The binder, a nanobody, covers a mostly helical surface of a DUF465 domain-containing protein from Alphaproteobacteria. One helix offers glutamates and glutamines, another offers arginines and lysine, and hydrophobic side chains lie among them and in the connecting loop.

Target sequence: MSKDETALVQELLVKNSEFRTLHEEHQSLKQQIGETGRTMDQFTVERLKKRKLQLKDQMAIILAASSKG

Starting nanobody, numbered sequentially along its chain: QVQLQESGGGLVQPGGSLRLSCAASGSISSLYVTGWYRQAPGKQREPVAISVGGDPSDYAEPVKGRFTISRDNAQNKVYLQMNSLKPEDTAVYYCWLKQPGVRPDSWGQGTQVTVSS

Modelled complex:
Amino acid sequence: MSKDETALVQELLVKNSEFRTLHEEHQSLKQQIGETGRTMDQFTVERLKKRKLQLKDQMAIILAASSKG
Amino acid sequence: QVQLQESGGGLVQPGGSLRLSCAASGSISSLYVTGWYRQAPGKQREPVAISVGGDPSDYAEPVKGRFTISRDNAQNKVYLQMNSLKPEDTAVYYCWLKQPGVRPDSWGQGTQVTVSS
């Protein structure tokens, strides 16, 4: 993540409640995937990973809109 | 740690419907992962439906289009609506909940679903 993007992320975490909610869920899933990696069934792990990616994509949309606007 | 209790299982004819409920002993956060697993006699427990946050869920292939998971965080409940039931859906169904940083995961005691003519 670039230095300019990092600064924008920090600004969005303060100012944008939608972005903040997405970020919290993403961080929670990152933690939970790390906790499940040894013994959880593959279907569930893949579902957690898919949601984490979806959240990253949603945050990227907000980031792009904010940098243009 | 949150405790889970399933209800709503029973005997139903093929093509019928059941709604399973899972009562949680404490608040269900939108950050928790919840789901339903099932275990048929002589088989390993398998995932049925997984709910991550408020996103529409992912379903195991045999149940897609027939089962729907939902949750009501205000009432501390998770549901599984099962439609168009088949004999191969016969199993004990378990509610499951994963809390970030809490081990082990929470499991209910299970509720029996039997689909038989």
């Amino acid at each position: 993540m670039s230095k300019d993007e990092t600064a924008l992320v920090q600004e969005l975490l303060v100012k944008n409640s939608e972005f903040r909610t997405l970020h919290e869920e993403h961080q929670s899933l990152k933690q939970q995937i790390g906790e499940t990696g040894r013994t959880m069934d593959q279907f569930t792990v893949e579902r957690l990973k898919k949601r984490k990616l979806q959240l990253k994509d949603q945050m990227a949309i907000i980031l792009a809109a904010s940098s243009k606007g | 740690q949150v405790q889970l209790q399933e209800s709503g299982g029973g005997l139903v004819q093929p093509g019928g419907s059941l709604r399973l409920s899972c009562a949680a002993s404490g608040s269900i956060s939108s950050l928790y992962v919840t789901g339903w697993y099932r275990q048929a006699p002589g088989k390993q427990r398998e995932p049925v439906a997984i709910s991550v946050g408020g996103d529409p869920s992912d379903y195991a292939e045999p149940v897609k289009g027939r089962f729907t998971i939902s949750r009501d965080n205000a009432q501390n409940k998770v549901y599984l609506q099962m439609n168009s039931l088949k004999p191969e859906d016969t199993a004990v169904y378990y509610c499951w909940l994963k809390q970030p940083g809490v081990r082990p995961d929470s499991w209910g005691q299970g509720t029996q679903v039997t689909v038989s003519s």

All structures and binding effects described here are computed, and none is measured. Each design is made from and compared with the parent, the best design so far.

The first design carries K98Q and P100Y in CDR3. Both original residues touch target Gln32, and Lys98 also contacts Thr36 and forms a salt bridge with Glu35. The predicted verdict is reduced binding. The pose shifts: Gln98 reaches target Leu48 and makes a backbone hydrogen bond with Gln32, while Tyr100 finds no lasting partner. Losing the salt bridge may contribute.

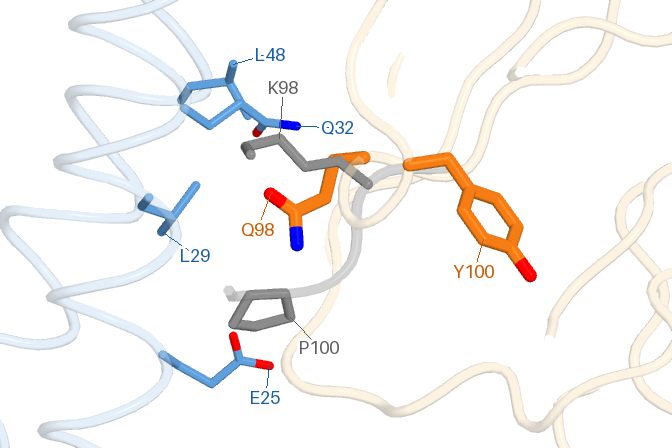
K98Q and P100Y near target Glu25, Leu29, Gln32 and Leu48 (blue), with old side chains (gray) overlaid on the new pose and its side chains (orange). Here and below, any dashes link polar atoms that lie close in one sampled model; the text follows the consensus of the predictions, so the two can differ.

P100M alone replaces the proline resting on target Gln32. The computed effect is strongly unfavorable for binding. No reliable pose emerges, but the proline ring may be holding CDR3 in a shape that flexible methionine cannot maintain.

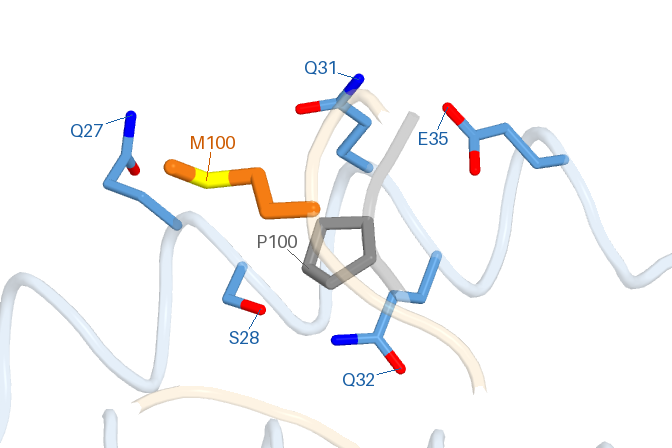
P100M beside target Gln31, Gln32 and Glu35.

K98R alters the partner of target Glu35, while L31S removes a CDR1 leucine that lies against target Glu24, Glu25 and Ser28 and bonds through its backbone to Gln32. This variant is expected to bind far more weakly than the parent. Its placement is uncertain, although serine plausibly covers too little of the helix.

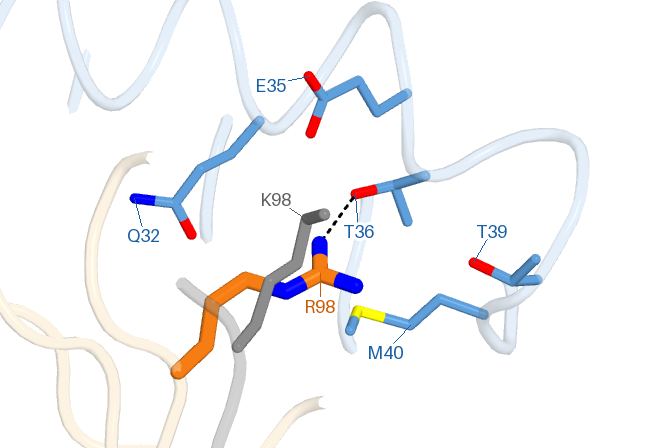
K98R near target Gln32, Glu35 and Thr36.

L31F and K98P change the same two contacts with the acidic helix. The modelled verdict is greatly reduced binding. The pose is unresolved; proline cannot form the salt bridge, and phenylalanine may fit poorly in leucine's place.

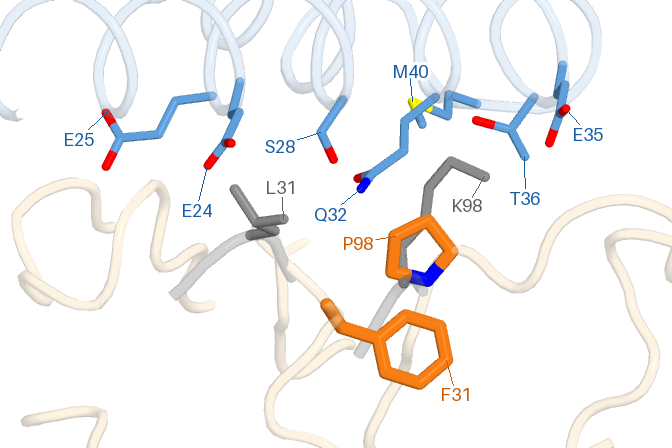
L31F and K98P with target Glu24, Glu25, Gln32 and Glu35.

S57A changes a CDR2 serine without stable target contacts, and R103G a CDR3 arginine that grazes target Glu35. The predicted effect is unfavorable. Neither new residue engages the target, whose Arg47 loses contact with binder Ile50 and pairs with binder Asp58. These contacts do not clearly explain the decline.

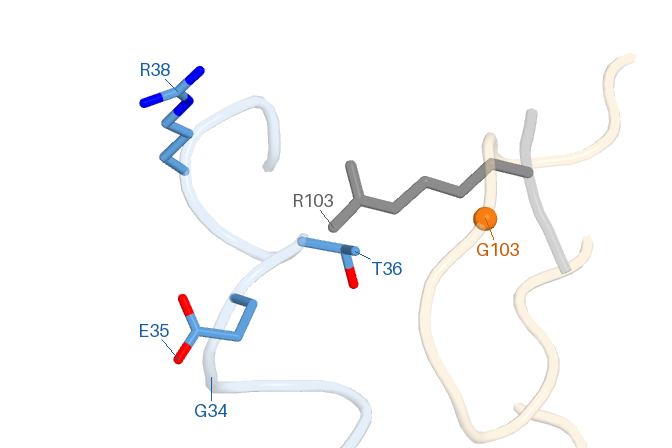
R103G near target Glu35 and Arg38.

Q99L and G101A alter CDR3, where Gln99 brushes target Gln32 and Glu35, and Gly101 makes a backbone hydrogen bond to Glu35. Binding is expected to be weaker than the parent's. That bond survives, but binder Leu31 loses its bond to target Gln32 and binder Lys98 leaves Thr36, losses that new packing on target Met40 apparently fails to offset.

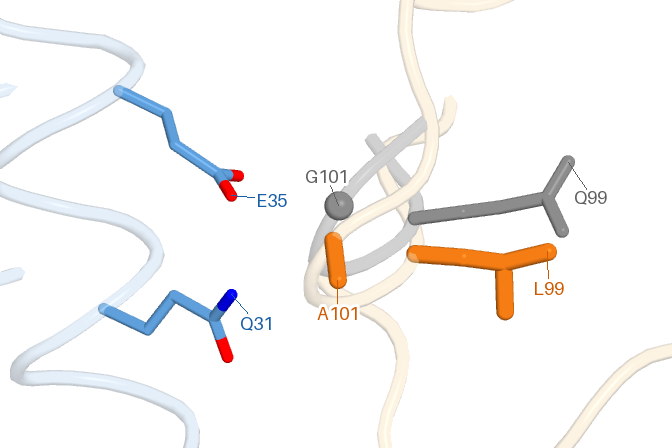
Q99L and G101A beside target Gln31 and Glu35.

S57D adds charge at a noncontacting position, and P100I replaces the proline on target Gln32. The computed verdict is much weaker binding. No dependable pose is found, and the result resembles P100M, consistent with a need for proline.

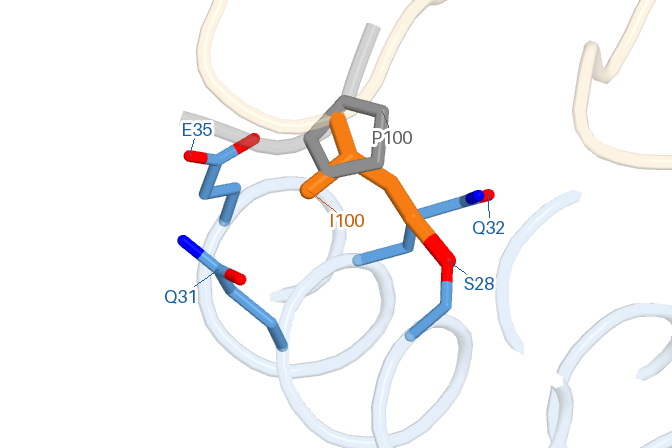
P100I near target Gln31, Gln32 and Glu35.

L31P replaces the leucine on the acidic helix, and I50F enlarges a CDR2 residue seated against target Phe43, Thr44 and Arg47. The modelled effect is strongly unfavorable. With no trustworthy pose, a distorted CDR1 and crowding around Phe50 both remain possible.

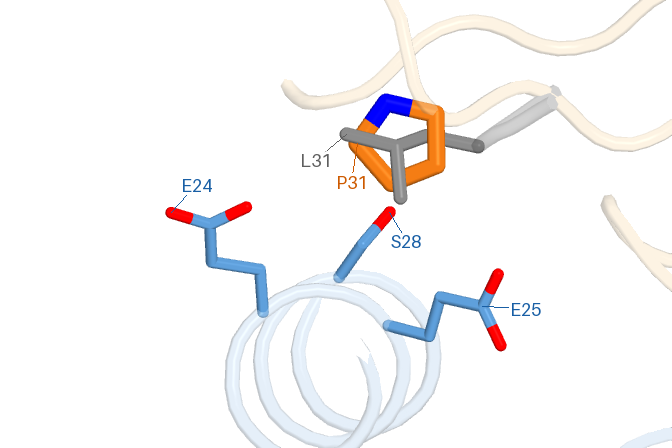
L31P beside target Glu24, Glu25 and Ser28.

V52Q changes a CDR2 valine touching target Leu29, Leu48 and Arg51, while P100N changes the contact with Gln32. The variant is predicted to bind far more weakly. Its contacts are uncertain, but a polar amide among leucines could compound the loss of proline.

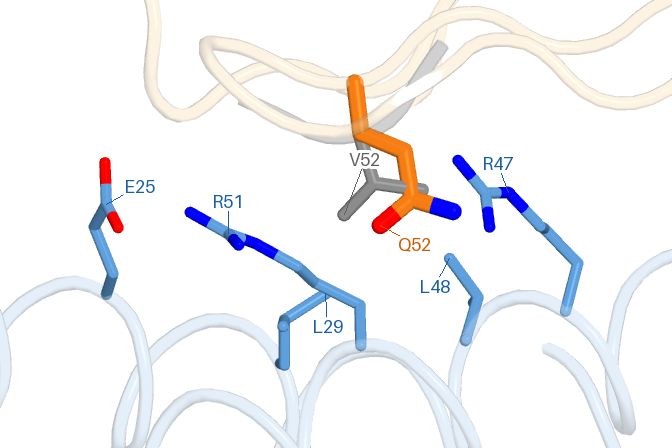
V52Q among target Leu29, Leu48 and Arg51.

V33I enlarges a CDR1 valine on target Leu48, and K98R replaces the lysine paired with target Glu35. The predicted verdict is reduced binding. The pose is again unsettled. Both K98R designs keep the positive charge, hinting that shape also matters, although neither isolates the mutation.

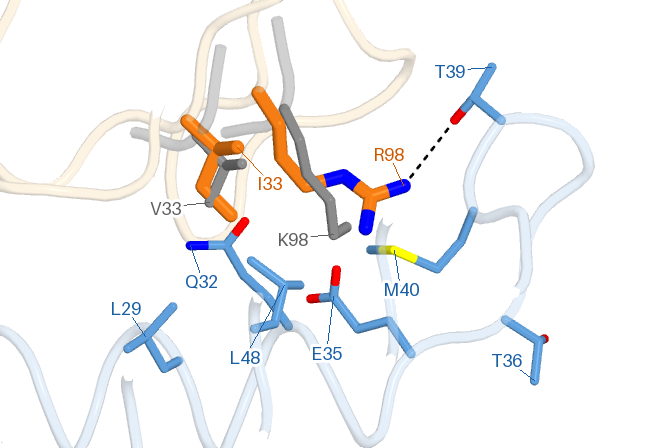
V33I and K98R with target Leu29, Glu35, Thr36 and Leu48.

D55H removes a CDR2 aspartate that forms salt bridges with target Arg47 and Arg51, and G101D replaces the glycine bonded to target Glu35. The computed effect is unfavorable. No clear binding mode appears; lost ion pairs or repulsion between Asp101 and the acidic helix could be responsible.

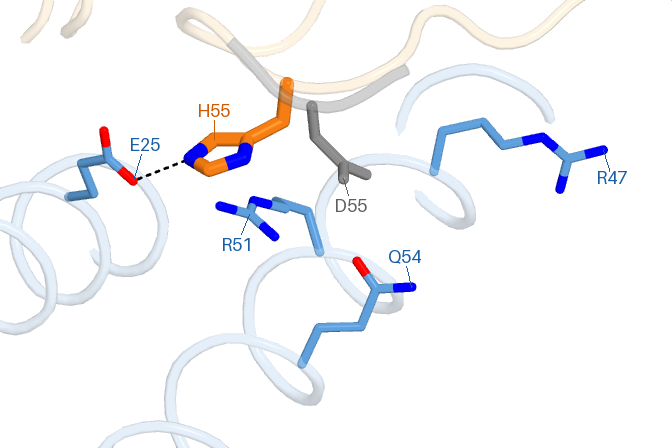
D55H near target Glu25, Arg47 and Arg51.

D55Y removes the same arginine-paired aspartate, and P100L the proline on target Gln32. Binding is expected to fall far below the parent's. The complex cannot be placed reliably, and losing proline could suffice as an explanation, so little is learned about tyrosine.

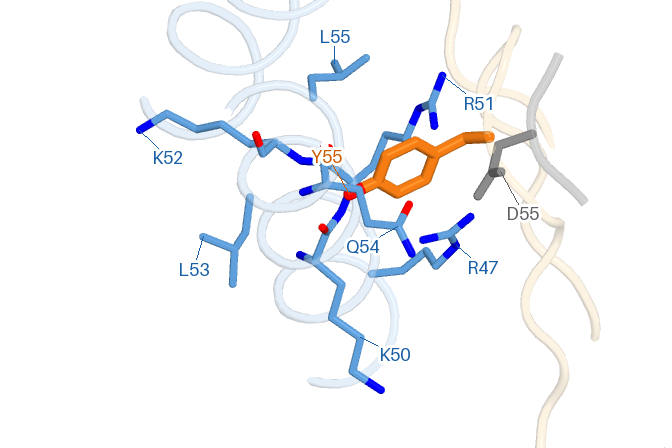
D55Y overlaid on the parent's pose near target Arg47, Arg51 and Gln54.

G53F in CDR2 and R103S in CDR3 replace residues that only skim target Glu25 and Glu35, respectively. The modelled verdict is improved binding, and this design becomes the parent. Phe53 lies against target Glu25 and Leu29, while Ser103 has no persistent contact. The ring probably covers surface that glycine leaves bare, though the two contributions are not separated.

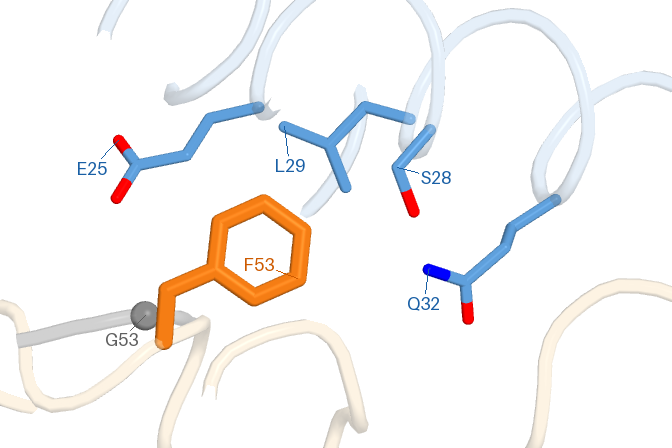
G53F beside target Glu25 and Leu29.

P56F replaces a CDR2 proline whose backbone hydrogen-bonds to target Arg47. The predicted effect is favorable, and the mutation is carried forward. Phe56 contacts target Arg47, Lys50, Arg51 and Gln54, whose long side chains offer a ring considerable hydrocarbon surface. This seemingly outweighs the lost contacts of binder Val52 with target Leu48 and binder Asp58 with target Phe43.

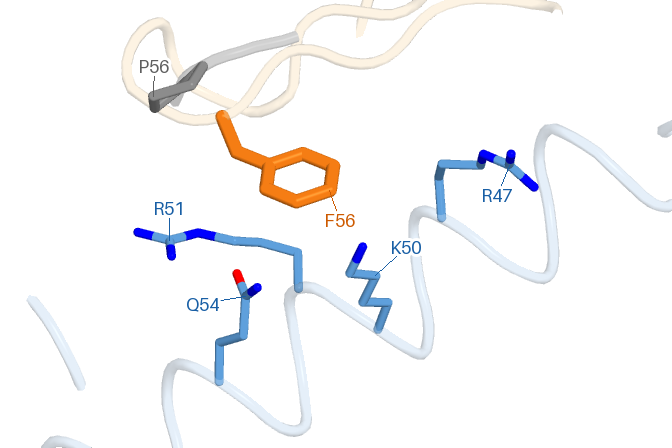
P56F with target Arg47, Lys50, Arg51 and Gln54.

D55R reverses the charge of an aspartate that now pairs with target Arg51 but also sits near Glu25; G101N adds a side chain at the backbone contact with target Glu35. The variant is expected to bind more strongly and becomes the parent. Arg55 forms a salt bridge with target Glu25, despite the nearby positive Arg51. Asn101 keeps the backbone bond and adds a hydrogen bond to target Gln31, and binder Asp58 pairs with target Lys50. Better charge matching and the added bond may both help.

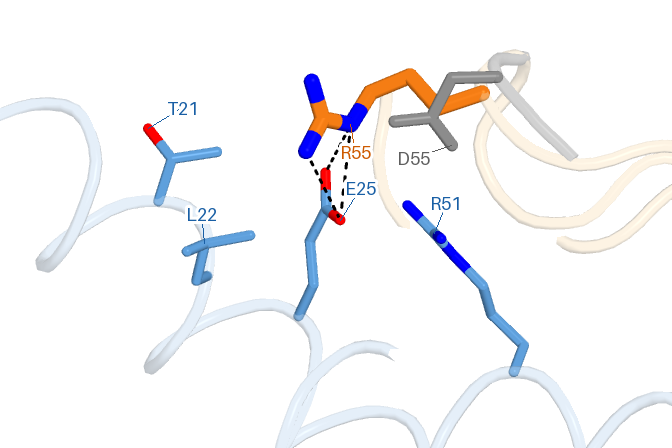
D55R near target Glu25 and Arg51.

L31K and P100R put positive charges in place of the leucine on target Glu24, Glu25 and Ser28 and the proline on Gln32. The computed verdict is reduced binding. Lys31 gains a salt bridge to target Glu25 but loses the Ser28 contact and the backbone bond to Gln32, while Arg100 spreads over target Ser28, Gln31 and Gln32. Complementary charge apparently cannot replace the original fit.

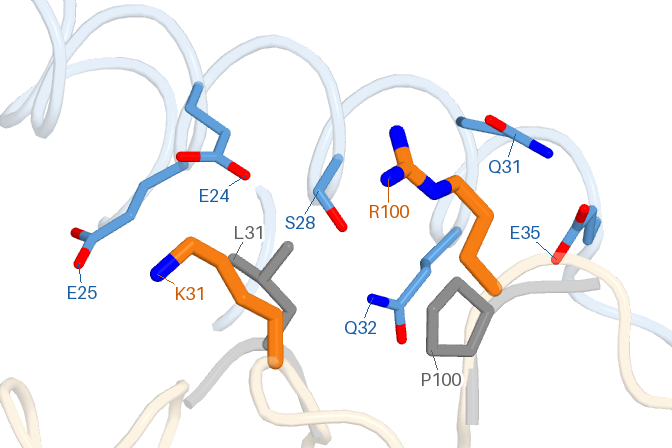
L31K and P100R along target Glu25, Ser28, Gln31 and Gln32.

Q99Y changes a glutamine in light contact with target Gln32 and Glu35, and P100K the proline on Gln32. The modelled effect is strongly unfavorable. Neither new residue engages firmly, and binder Leu31 loses its hold on target Ser28 and Gln32, suggesting that changes in CDR3 also unsettle CDR1.

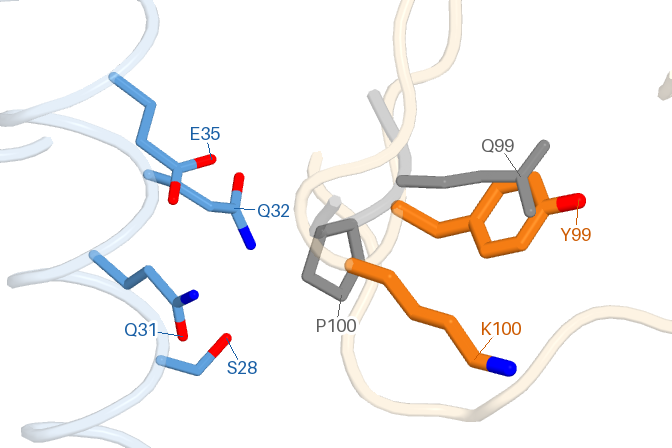
Q99Y and P100K near target Ser28, Gln32 and Glu35.

F53H changes the ring on target Glu25 and Leu29, and N101S shortens the residue bonded to target Gln31 and Glu35. Binding is predicted to be weaker than the parent's. Both replacements keep those contacts, but the bond from binder Leu31 to target Gln32 and the bridge from binder Asp58 to target Lys50 disappear. The more polar histidine may also suit Leu29 less well.

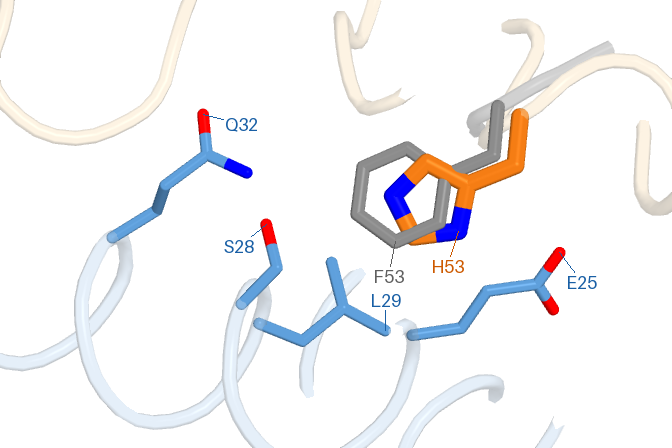
F53H beside target Glu25 and Leu29.

L31T shortens the leucine on the acidic helix, and K98L removes the charge paired with target Glu35. The predicted verdict is greatly reduced binding. Thr31 only grazes target Ser28 and Gln32, Leu98 retains just the contact with target Thr36, and binder Tyr37 loses its hydrogen bond to target Thr44. Weakening both sites probably loosens the wider interface.

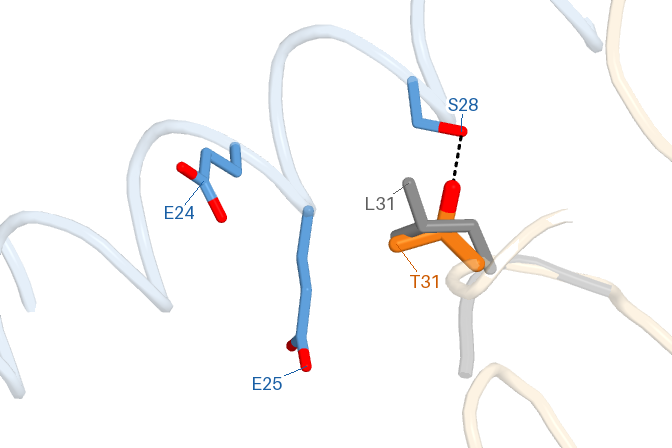
L31T near target Glu24, Glu25 and Ser28.

The best design overall carries G53F, D55R, P56F, G101N and R103S. It has a confidently modelled interface and is predicted to bind far better than the starting nanobody.

Final sequence: QVQLQESGGGLVQPGGSLRLSCAASGSISSLYVTGWYRQAPGKQREPVAISVFGRFSDYAEPVKGRFTISRDNAQNKVYLQMNSLKPEDTAVYYCWLKQPNVSPDSWGQGTQVTVSS

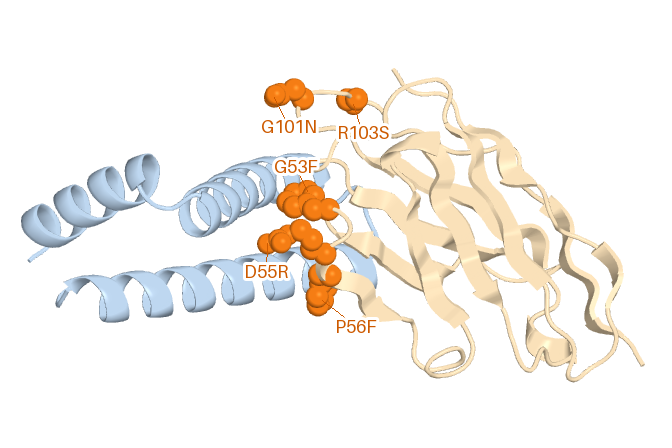
The final complex, with the target pale blue, the binder pale orange and the mutated side chains as orange spheres.

The predictions favor a binder that meets the target's acidic helix with Leu31, Lys98 and Pro100, which supply packing, a salt bridge and probably loop rigidity. Every design replacing one of them fares worse, although only proline is tested alone. Binder Tyr37, Pro47, Ile50 and Trp96 provide aromatic and aliphatic cover around target Met40, Asp41, Phe43 and Thr44, and binder Val33 and Val52 meet the target's leucines.

In CDR2, the predictions favor hydrophobic rings at 53, against target Leu29, and at 56, against the basic helix, with the clearest evidence for Phe56. The favored combination also has a positive residue at 55 facing target Glu25, an acid at 58 facing target Arg47 and Lys50, and a neutral hydrogen-bonding side chain at 101 facing target Gln31. The changes to avoid are removing the binder's Pro100, replacing its Lys98, and trading well-seated hydrophobic side chains for polar ones, even where the new charge looks complementary.